Researcher: The target is the Transcription regulator AsnC/Lrp ligand binding domain-containing protein, from Chloroflexota.
Target sequence: MKAHVLVKTQKMETANVVEVMRRVKGVVVADLTFGSYDAIAIVEAEDLNAPGRAIIREIRTLSGILDTITCLAVGATTPAGSR
Starting antibody Fv, VH then VL: VH: EVKLVESGGGLVQPGGSLRLSCATSGFTFSYYFMAWVRQPPGKALEWLAFIKNLNYKETTDYSASVKGRFTISRDNSQSILYLQMNTLRAEDSATYYCARSVGPFGTMDYWGQGTLVTVSA VL: QVLMTQTPLSLPVSLGDQASISCRSSQSLRFSEYINDLEWYLQKPGQSPKLLIYKASYRDSGVPDRFSGSGSGTDFTLKISRVEAEDLGVYYCFQTLHPPYTFGGGTKLEIK
Structures and outcomes here are all computed; no assay has measured any of them.

Researcher: Start in CDR-H3, with H:V102A + H:F105Y. How does that variant do?

Modeller: It scores above the starting design and becomes the current lead. Numbering simply runs along each chain. H:Val102 lies against target Lys25 and Gly26; H:Ala102 still meets Lys25 and pairs backbone to backbone with Gly26. H:Phe105 touches target Arg22 and Arg23, and H:Tyr105 keeps both while adding a hydrogen bond to Glu19. That polar gain may help, but the two mutations arrive together.

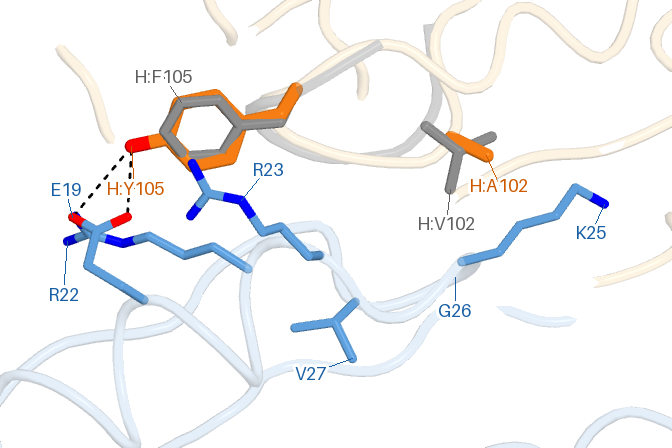
H:V102A + H:F105Y, old side chains gray, new ones orange, and target residues including Glu19, Arg22, Arg23 and Lys25 blue. Throughout, dashed lines are the polar contacts of just the one model drawn; the text follows the consensus of the predictions, so the two can differ.

Researcher: Next, H:Y105K + L:D37L, in CDR-H3 and CDR-L1?

Modeller: This variant is far less likely to bind, by the model, so the current lead stays. H:Tyr105 bonds to target Glu19 and lies along Arg22 and Arg23, while L:Asp37 forms a salt bridge with Arg23. The variant's own placement is unreliable, so no new contacts can be read. Plausibly, lysine is repelled by the arginines and leucine gives up the charge pairing.

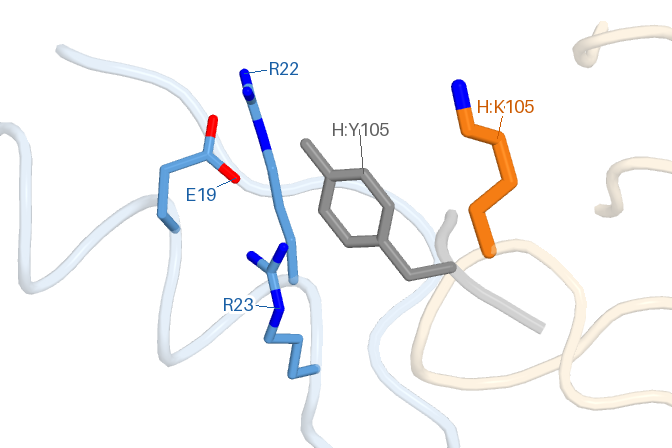
H:Y105K, laid onto the earlier pose, near target Glu19, Arg22 and Arg23.

Researcher: What about H:Y56S + L:D60T, one in each CDR2?

Modeller: It falls far below the current lead, which is kept. H:Tyr56 rests on target Val29 and hydrogen-bonds to the backbone of Ala30; L:Asp60 makes a salt bridge with Lys25. Again the model finds no dependable pose. Serine is much smaller than tyrosine and threonine has no charge, so both anchors are probably weakened, in shares that can't be separated.

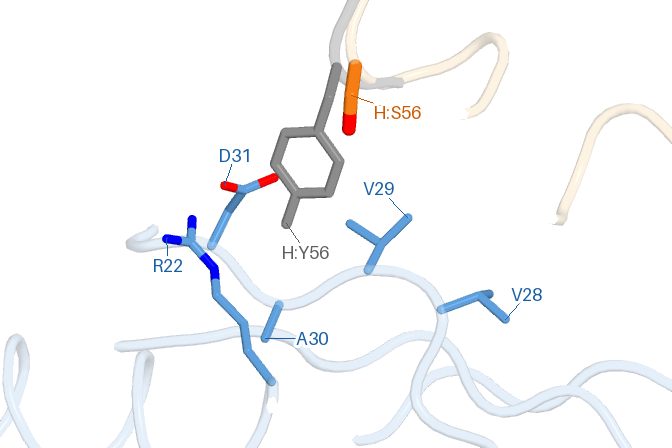
H:Y56S, laid onto the earlier pose, near target Arg22, Val28, Val29, Ala30 and Asp31.

Researcher: And H:Y31D + H:N55Y, in CDR-H1 and CDR-H2?

Modeller: The variant comes out far ahead in the prediction and is the new current lead. H:Tyr31 hydrogen-bonds to target Lys2; H:Asp31 replaces that with a salt bridge, though it also sits near the like-charged Glu44. H:Asn55 touches only Val29, whereas H:Tyr55 reaches Val29 and Asp31, with a hydrogen bond to the latter. H:Tyr32 loses its bond to Glu44. Opposite charge at Lys2 is a likely contributor, alongside the larger residue at 55.

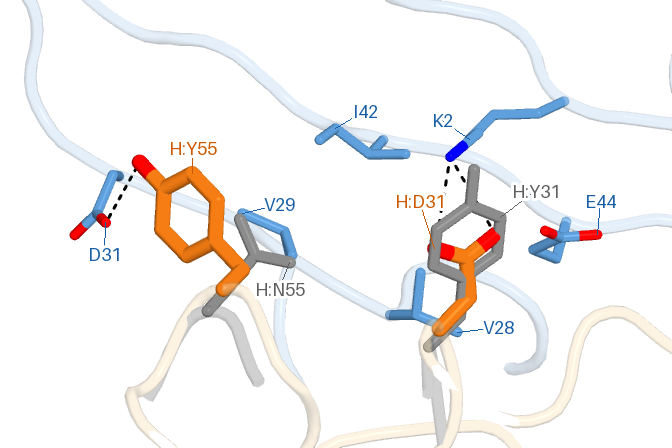
H:Y31D + H:N55Y near target Lys2, Val28, Val29, Asp31, Ile42 and Glu44.

Researcher: Back in CDR-H3, how does H:P104V + H:Y105F fare?

Modeller: Behind the current lead, which doesn't change. H:Val104 keeps proline's contact with target Arg22 and adds a backbone-to-backbone hydrogen bond there. H:Phe105, however, holds no lasting contact, where H:Tyr105 had engaged Glu19, Arg22 and Arg23. The loss at 105 may outweigh the gain at 104: phenylalanine can't replace the hydroxyl's hydrogen bond.

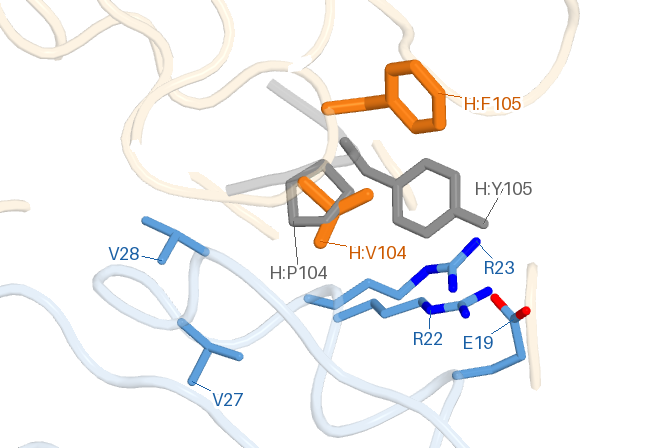
H:P104V + H:Y105F near target Glu19, Arg22, Arg23, Val27 and Val28.

Researcher: Then H:Y55N + L:F31R, the second in CDR-L1?

Modeller: By the model, this one is far less likely to bind, and the lead is unchanged. H:Tyr55 contacts target Val29 and Asp31; L:Phe31 covers Glu19 and Arg23. The variant's pose is too uncertain to show what replaces them. An arginine at L:31 would bring positive charge towards Arg23, a possible penalty, but asparagine at H:55 could also be costly.

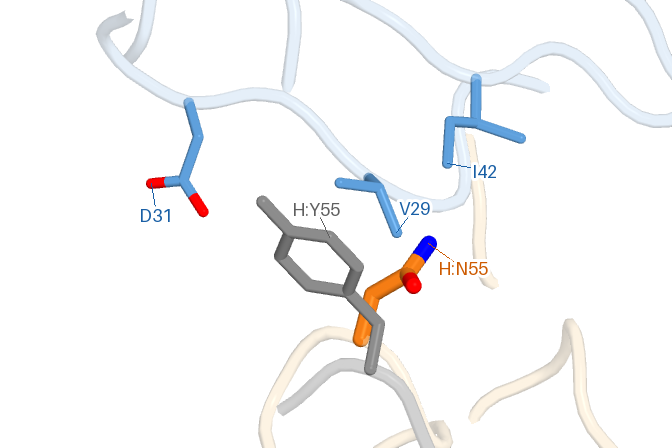
H:Y55N, laid onto the earlier pose, near target Val29, Asp31 and Ile42.

Researcher: How about H:Y32P + L:K55L, in CDR-H1 and CDR-L2?

Modeller: It scores below the current lead, which stands. H:Tyr32 lies on target Val28 and Glu44, and H:Pro32 keeps only a faint touch on Val28. L:Lys55 has a salt bridge with Glu58 and a hydrogen bond to the backbone of Arg23; L:Leu55 has neither, resting on Arg23 and Leu62 instead. Losing a charge partner for Glu58 probably hurts, as may losing the tyrosine.

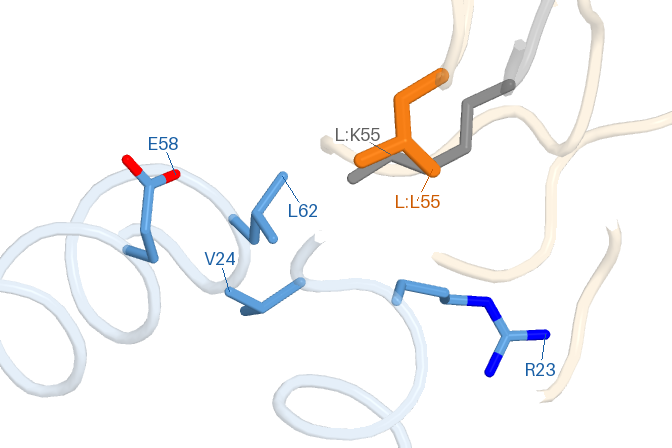
L:K55L near target Arg23, Val24, Glu58 and Leu62.

Researcher: What does H:T28S + H:P104L do, in CDR-H1 and CDR-H3?

Modeller: It comes out ahead in the prediction and takes over as the current lead. H:Ser28 sits more firmly against target Glu44 than H:Thr28 did. H:Leu104 keeps proline's contact with Arg22, adds a backbone-to-backbone bond to it and reaches Val28. Nearby, H:Tyr32 regains a hydrogen bond to Glu44 and H:Tyr56 gains one to Asp31. Greasy leucine against valine is a sensible reason, though not an isolated one.

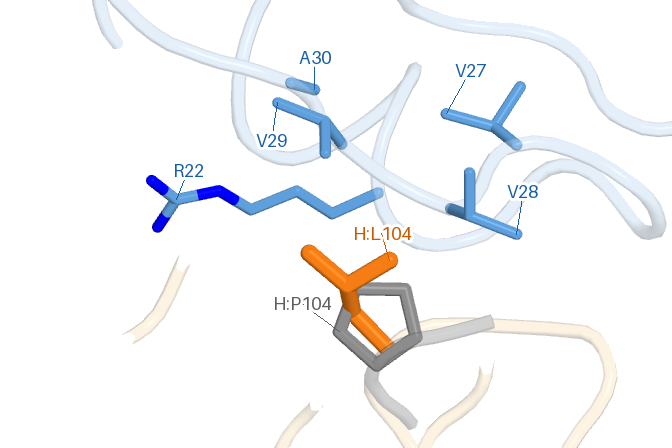
H:P104L near target Arg22, Val27, Val28, Val29 and Ala30.

Researcher: Now H:Y55H + H:G103N, in CDR-H2 and CDR-H3?

Modeller: Another variant that scores above the lead, and it's carried forward. H:His55 retains tyrosine's contact with target Val29 and its hydrogen bond to Asp31. H:Gly103 only grazes the target, while H:Asn103 hydrogen-bonds to the backbone of Arg23. There are costs: H:Asp109 loses its salt bridge with Lys25, and L:Lys55 its bond to the Arg23 backbone. Asparagine's polar side chain offers what glycine can't, which may tip the balance.

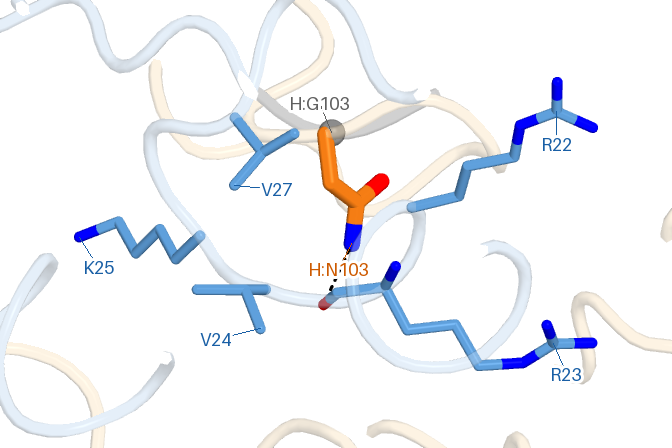
H:G103N near target Arg22, Arg23, Val24, Lys25 and Val27.

Researcher: And H:Y56L + H:L104F?

Modeller: Less likely to bind than the current lead, by the model, so it isn't adopted. H:Phe104 repeats every contact of H:Leu104, with target Arg22, Val28 and Val29. H:Leu56 keeps none of tyrosine's, which include hydrogen bonds to Asp31 and to the backbone of Ala30. The contacts therefore point to position 56, where leucine has no polar group to offer.

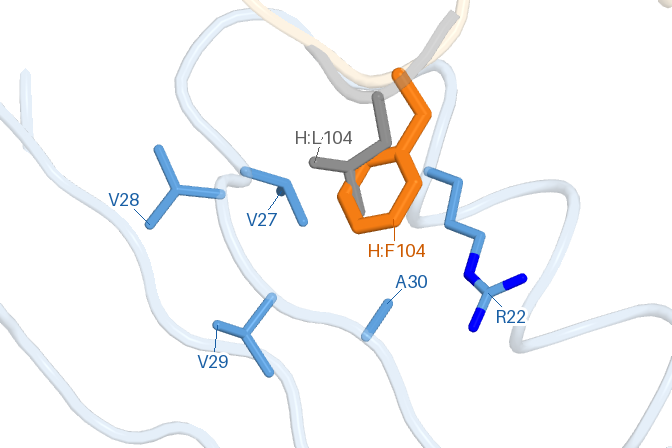
H:L104F near target Arg22, Val27, Val28, Val29 and Ala30.

Researcher: Would H:A102V + L:S32N, in CDR-H3 and CDR-L1, shift anything?

Modeller: Hardly: it scores level with the current lead, which is retained. H:Val102 makes the same contacts as alanine, with target Lys25 and the Gly26 backbone. L:Asn32 gains a hydrogen bond to Asn16, which L:Ser32 only brushed. That extra bond brings no visible benefit in the prediction.

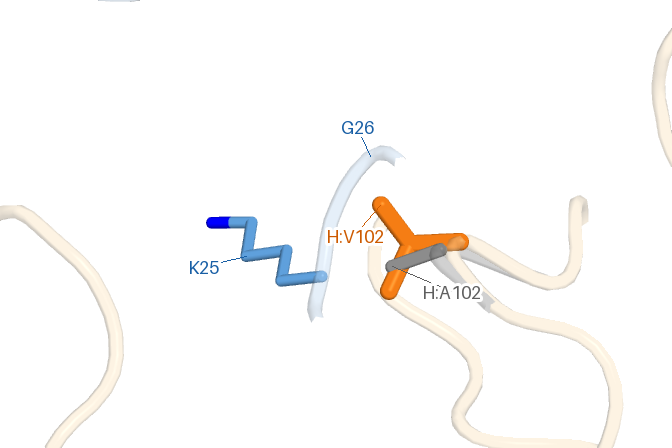
H:A102V near target Lys25 and Gly26.

Researcher: What if H:A102V comes with H:L104Y instead?

Modeller: Again there's no real difference, and the lead remains. H:Val102 behaves as before. H:Tyr104 keeps the backbone pairing and contact with target Arg22 but gives up Val28 and Val29, and H:Asp31 also leaves Val28. The contacts don't explain why this loss goes unpunished.

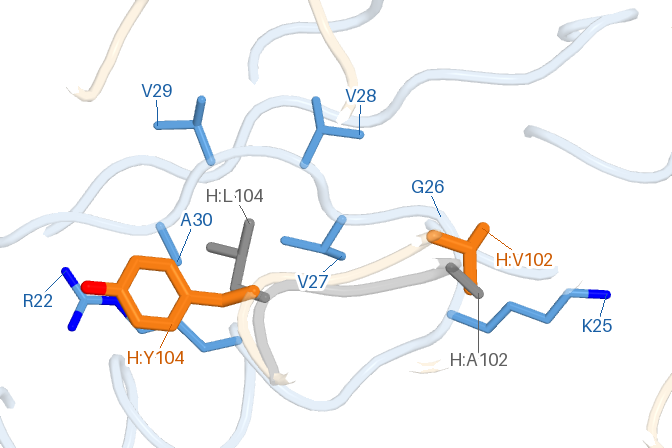
H:A102V + H:L104Y near target Arg22, Lys25, Gly26, Val27, Val28, Val29 and Ala30.

Researcher: And H:L104Y + L:D60W, the second in CDR-L2?

Modeller: That pair comes out behind in the prediction, leaving the lead in place. H:Tyr104 makes the same contacts as in the previous variant. L:Trp60 lies against target Lys25 but can't form the salt bridge L:Asp60 had, and H:Ala102 and L:Tyr54 both lose touch with Lys25. Since H:L104Y cost nothing visible beside H:A102V, suspicion falls on the lost negative charge at L:60.

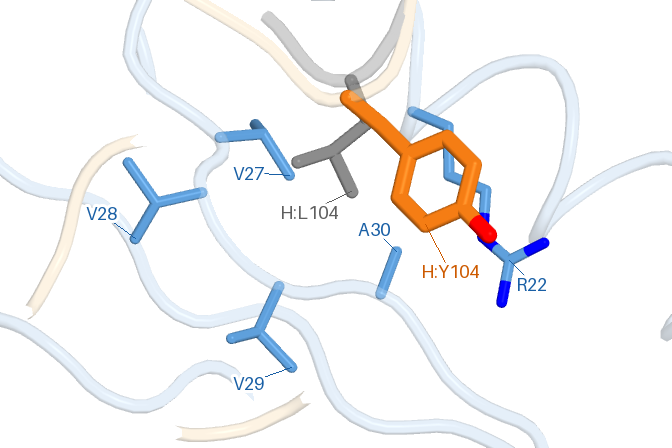
H:L104Y near target Arg22, Val27, Val28, Val29 and Ala30.

Researcher: How does H:D31N + H:L104P turn out?

Modeller: Below the current lead, so it's set aside. H:Asn31 hydrogen-bonds to target Glu44 but loses the salt bridge with Lys2. H:Pro104 touches only Arg22, without leucine's backbone pairing or its valine contacts. H:Asp109 recovers its salt bridge with Lys25, evidently not enough. Neutral asparagine is a poorer match for Lys2, though proline may share the blame.

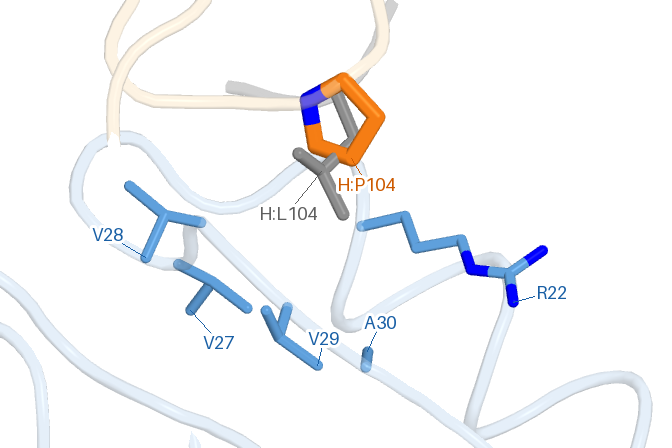
H:L104P near target Arg22, Val27, Val28, Val29 and Ala30.

Researcher: And H:Y105V + L:D37E?

Modeller: The model rates it about equal to the current lead, which is kept. H:Val105 touches only target Arg23, dropping tyrosine's contacts with Glu19 and Arg22. L:Glu37 preserves the salt bridge with Arg23, as expected when one acid replaces another. So H:Tyr105 looks less essential than its contacts suggest, at least in this pairing.

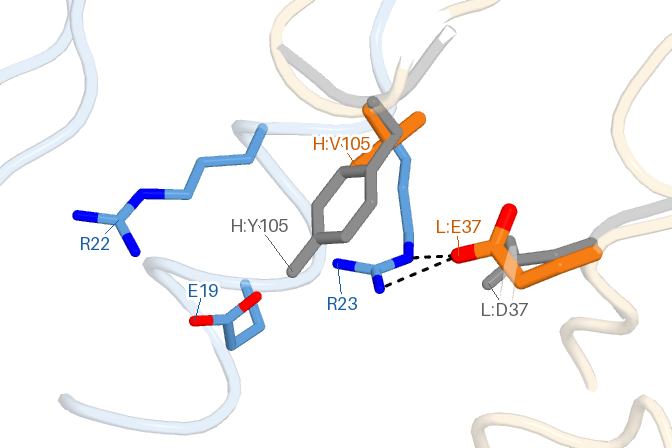
H:Y105V + L:D37E near target Glu19, Arg22 and Arg23.

Researcher: What of H:A102E + H:N103Y, side by side in CDR-H3?

Modeller: It drops far below the current lead, and nothing changes hands. H:Ala102 sits by target Lys25 and Gly26, and H:Asn103 bonds to the Arg23 backbone. No trustworthy pose emerges for the replacements. Charge alone would let glutamate suit Lys25, so the larger size of both side chains is a more likely problem, but that's a guess.

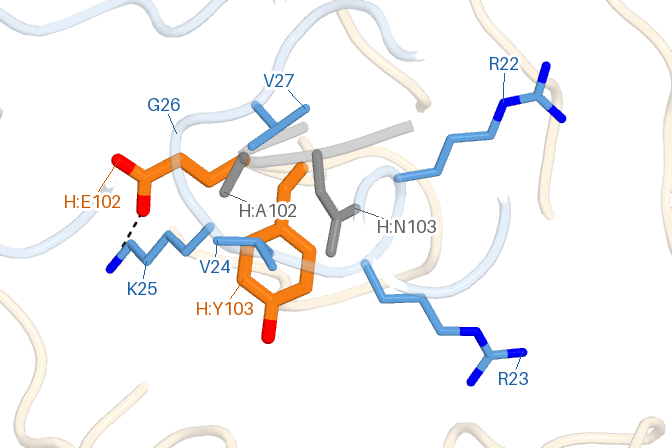
H:A102E + H:N103Y, near target Arg22, Arg23, Val24, Lys25, Gly26 and Val27.

Researcher: Then L:I35R + L:D37G, both in CDR-L1?

Modeller: It is less likely to bind, by the model, and the lead holds. L:Arg35 still contacts target Val20, as isoleucine did. L:Gly37 merely skims Arg23, with no salt bridge, although L:Thr96 gains hydrogen bonds there. Losing the acid opposite Arg23 is the clearest deficit.

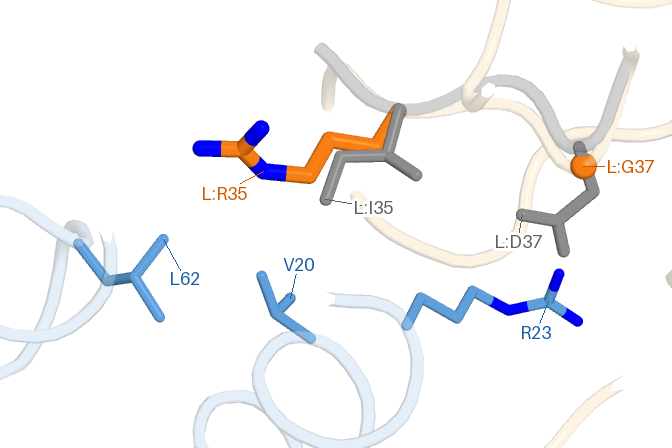
L:I35R + L:D37G near target Val20, Arg23 and Leu62.

Researcher: And H:L104A + L:L97E, in CDR-H3 and CDR-L3?

Modeller: Neither ahead nor behind, to any meaningful degree; the lead stays. H:Ala104 keeps contact with target Arg22 and Val28, and its backbone pairs with Arg22 and Val27, but Val29 is lost. L:Glu97 forms a salt bridge with Arg23, which L:Leu97 barely met. H:Tyr105 swaps its bond to Glu19 for one to Arg23. The new charge pair may offset the smaller residue at 104.

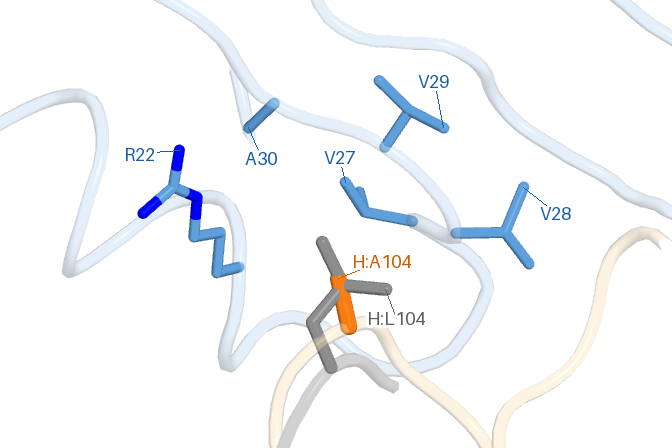
H:L104A near target Arg22, Val27, Val28, Val29 and Ala30.

Researcher: Which design is best overall, then?

Modeller: The one from H:Y55H + H:G103N, predicted to be far better than the start. It differs by H:T28S, H:Y31D, H:N55H, H:V102A, H:G103N, H:P104L and H:F105Y.
Best design, VH then VL: VH: EVKLVESGGGLVQPGGSLRLSCATSGFSFSDYFMAWVRQPPGKALEWLAFIKNLHYKETTDYSASVKGRFTISRDNSQSILYLQMNTLRAEDSATYYCARSANLYGTMDYWGQGTLVTVSA VL: QVLMTQTPLSLPVSLGDQASISCRSSQSLRFSEYINDLEWYLQKPGQSPKLLIYKASYRDSGVPDRFSGSGSGTDFTLKISRVEAEDLGVYYCFQTLHPPYTFGGGTKLEIK

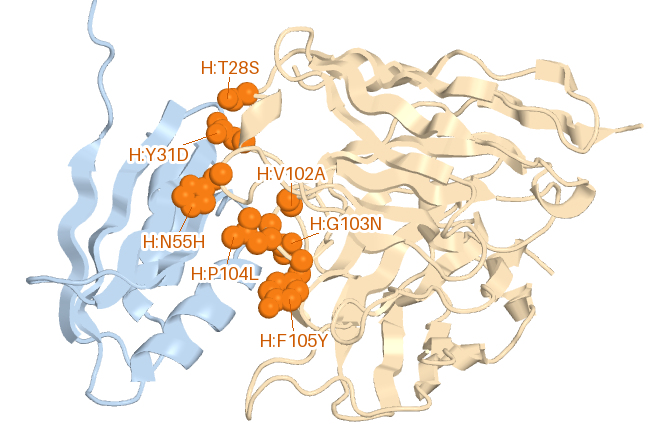
The whole final complex, target pale blue and binder pale orange, with side chains changed from the start as orange spheres.

Researcher: So what does this target want from a binder?

Modeller: Every variant carries two mutations, so these are leanings. The predictions favor acids facing the target's basic residues: H:Asp31 at Lys2, L:Asp37 at Arg23 and L:Asp60 at Lys25. At L:37 glutamate also serves, while leucine and glycine appear only in losing pairs. L:Lys55 suits Glu58.

H:Tyr56 looks like a key anchor, since both its replacements, serine and leucine, sit in losing pairs; H:Tyr32 is worth keeping too. At H:55, tyrosine or histidine looks better than asparagine. H:Asn103 reaches the Arg23 backbone, and H:102 accepts alanine or valine. Leucine fits H:104 against the valines, with alanine and tyrosine tolerated in some pairings. H:Tyr105 makes good contacts, yet valine can stand in.

What to avoid is added positive charge near Arg22 and Arg23, as with lysine at H:105 or arginine at L:31, and neutral residues where an acid faces Lys2, Arg23 or Lys25. Bulk at H:102 and H:103 together also looks risky.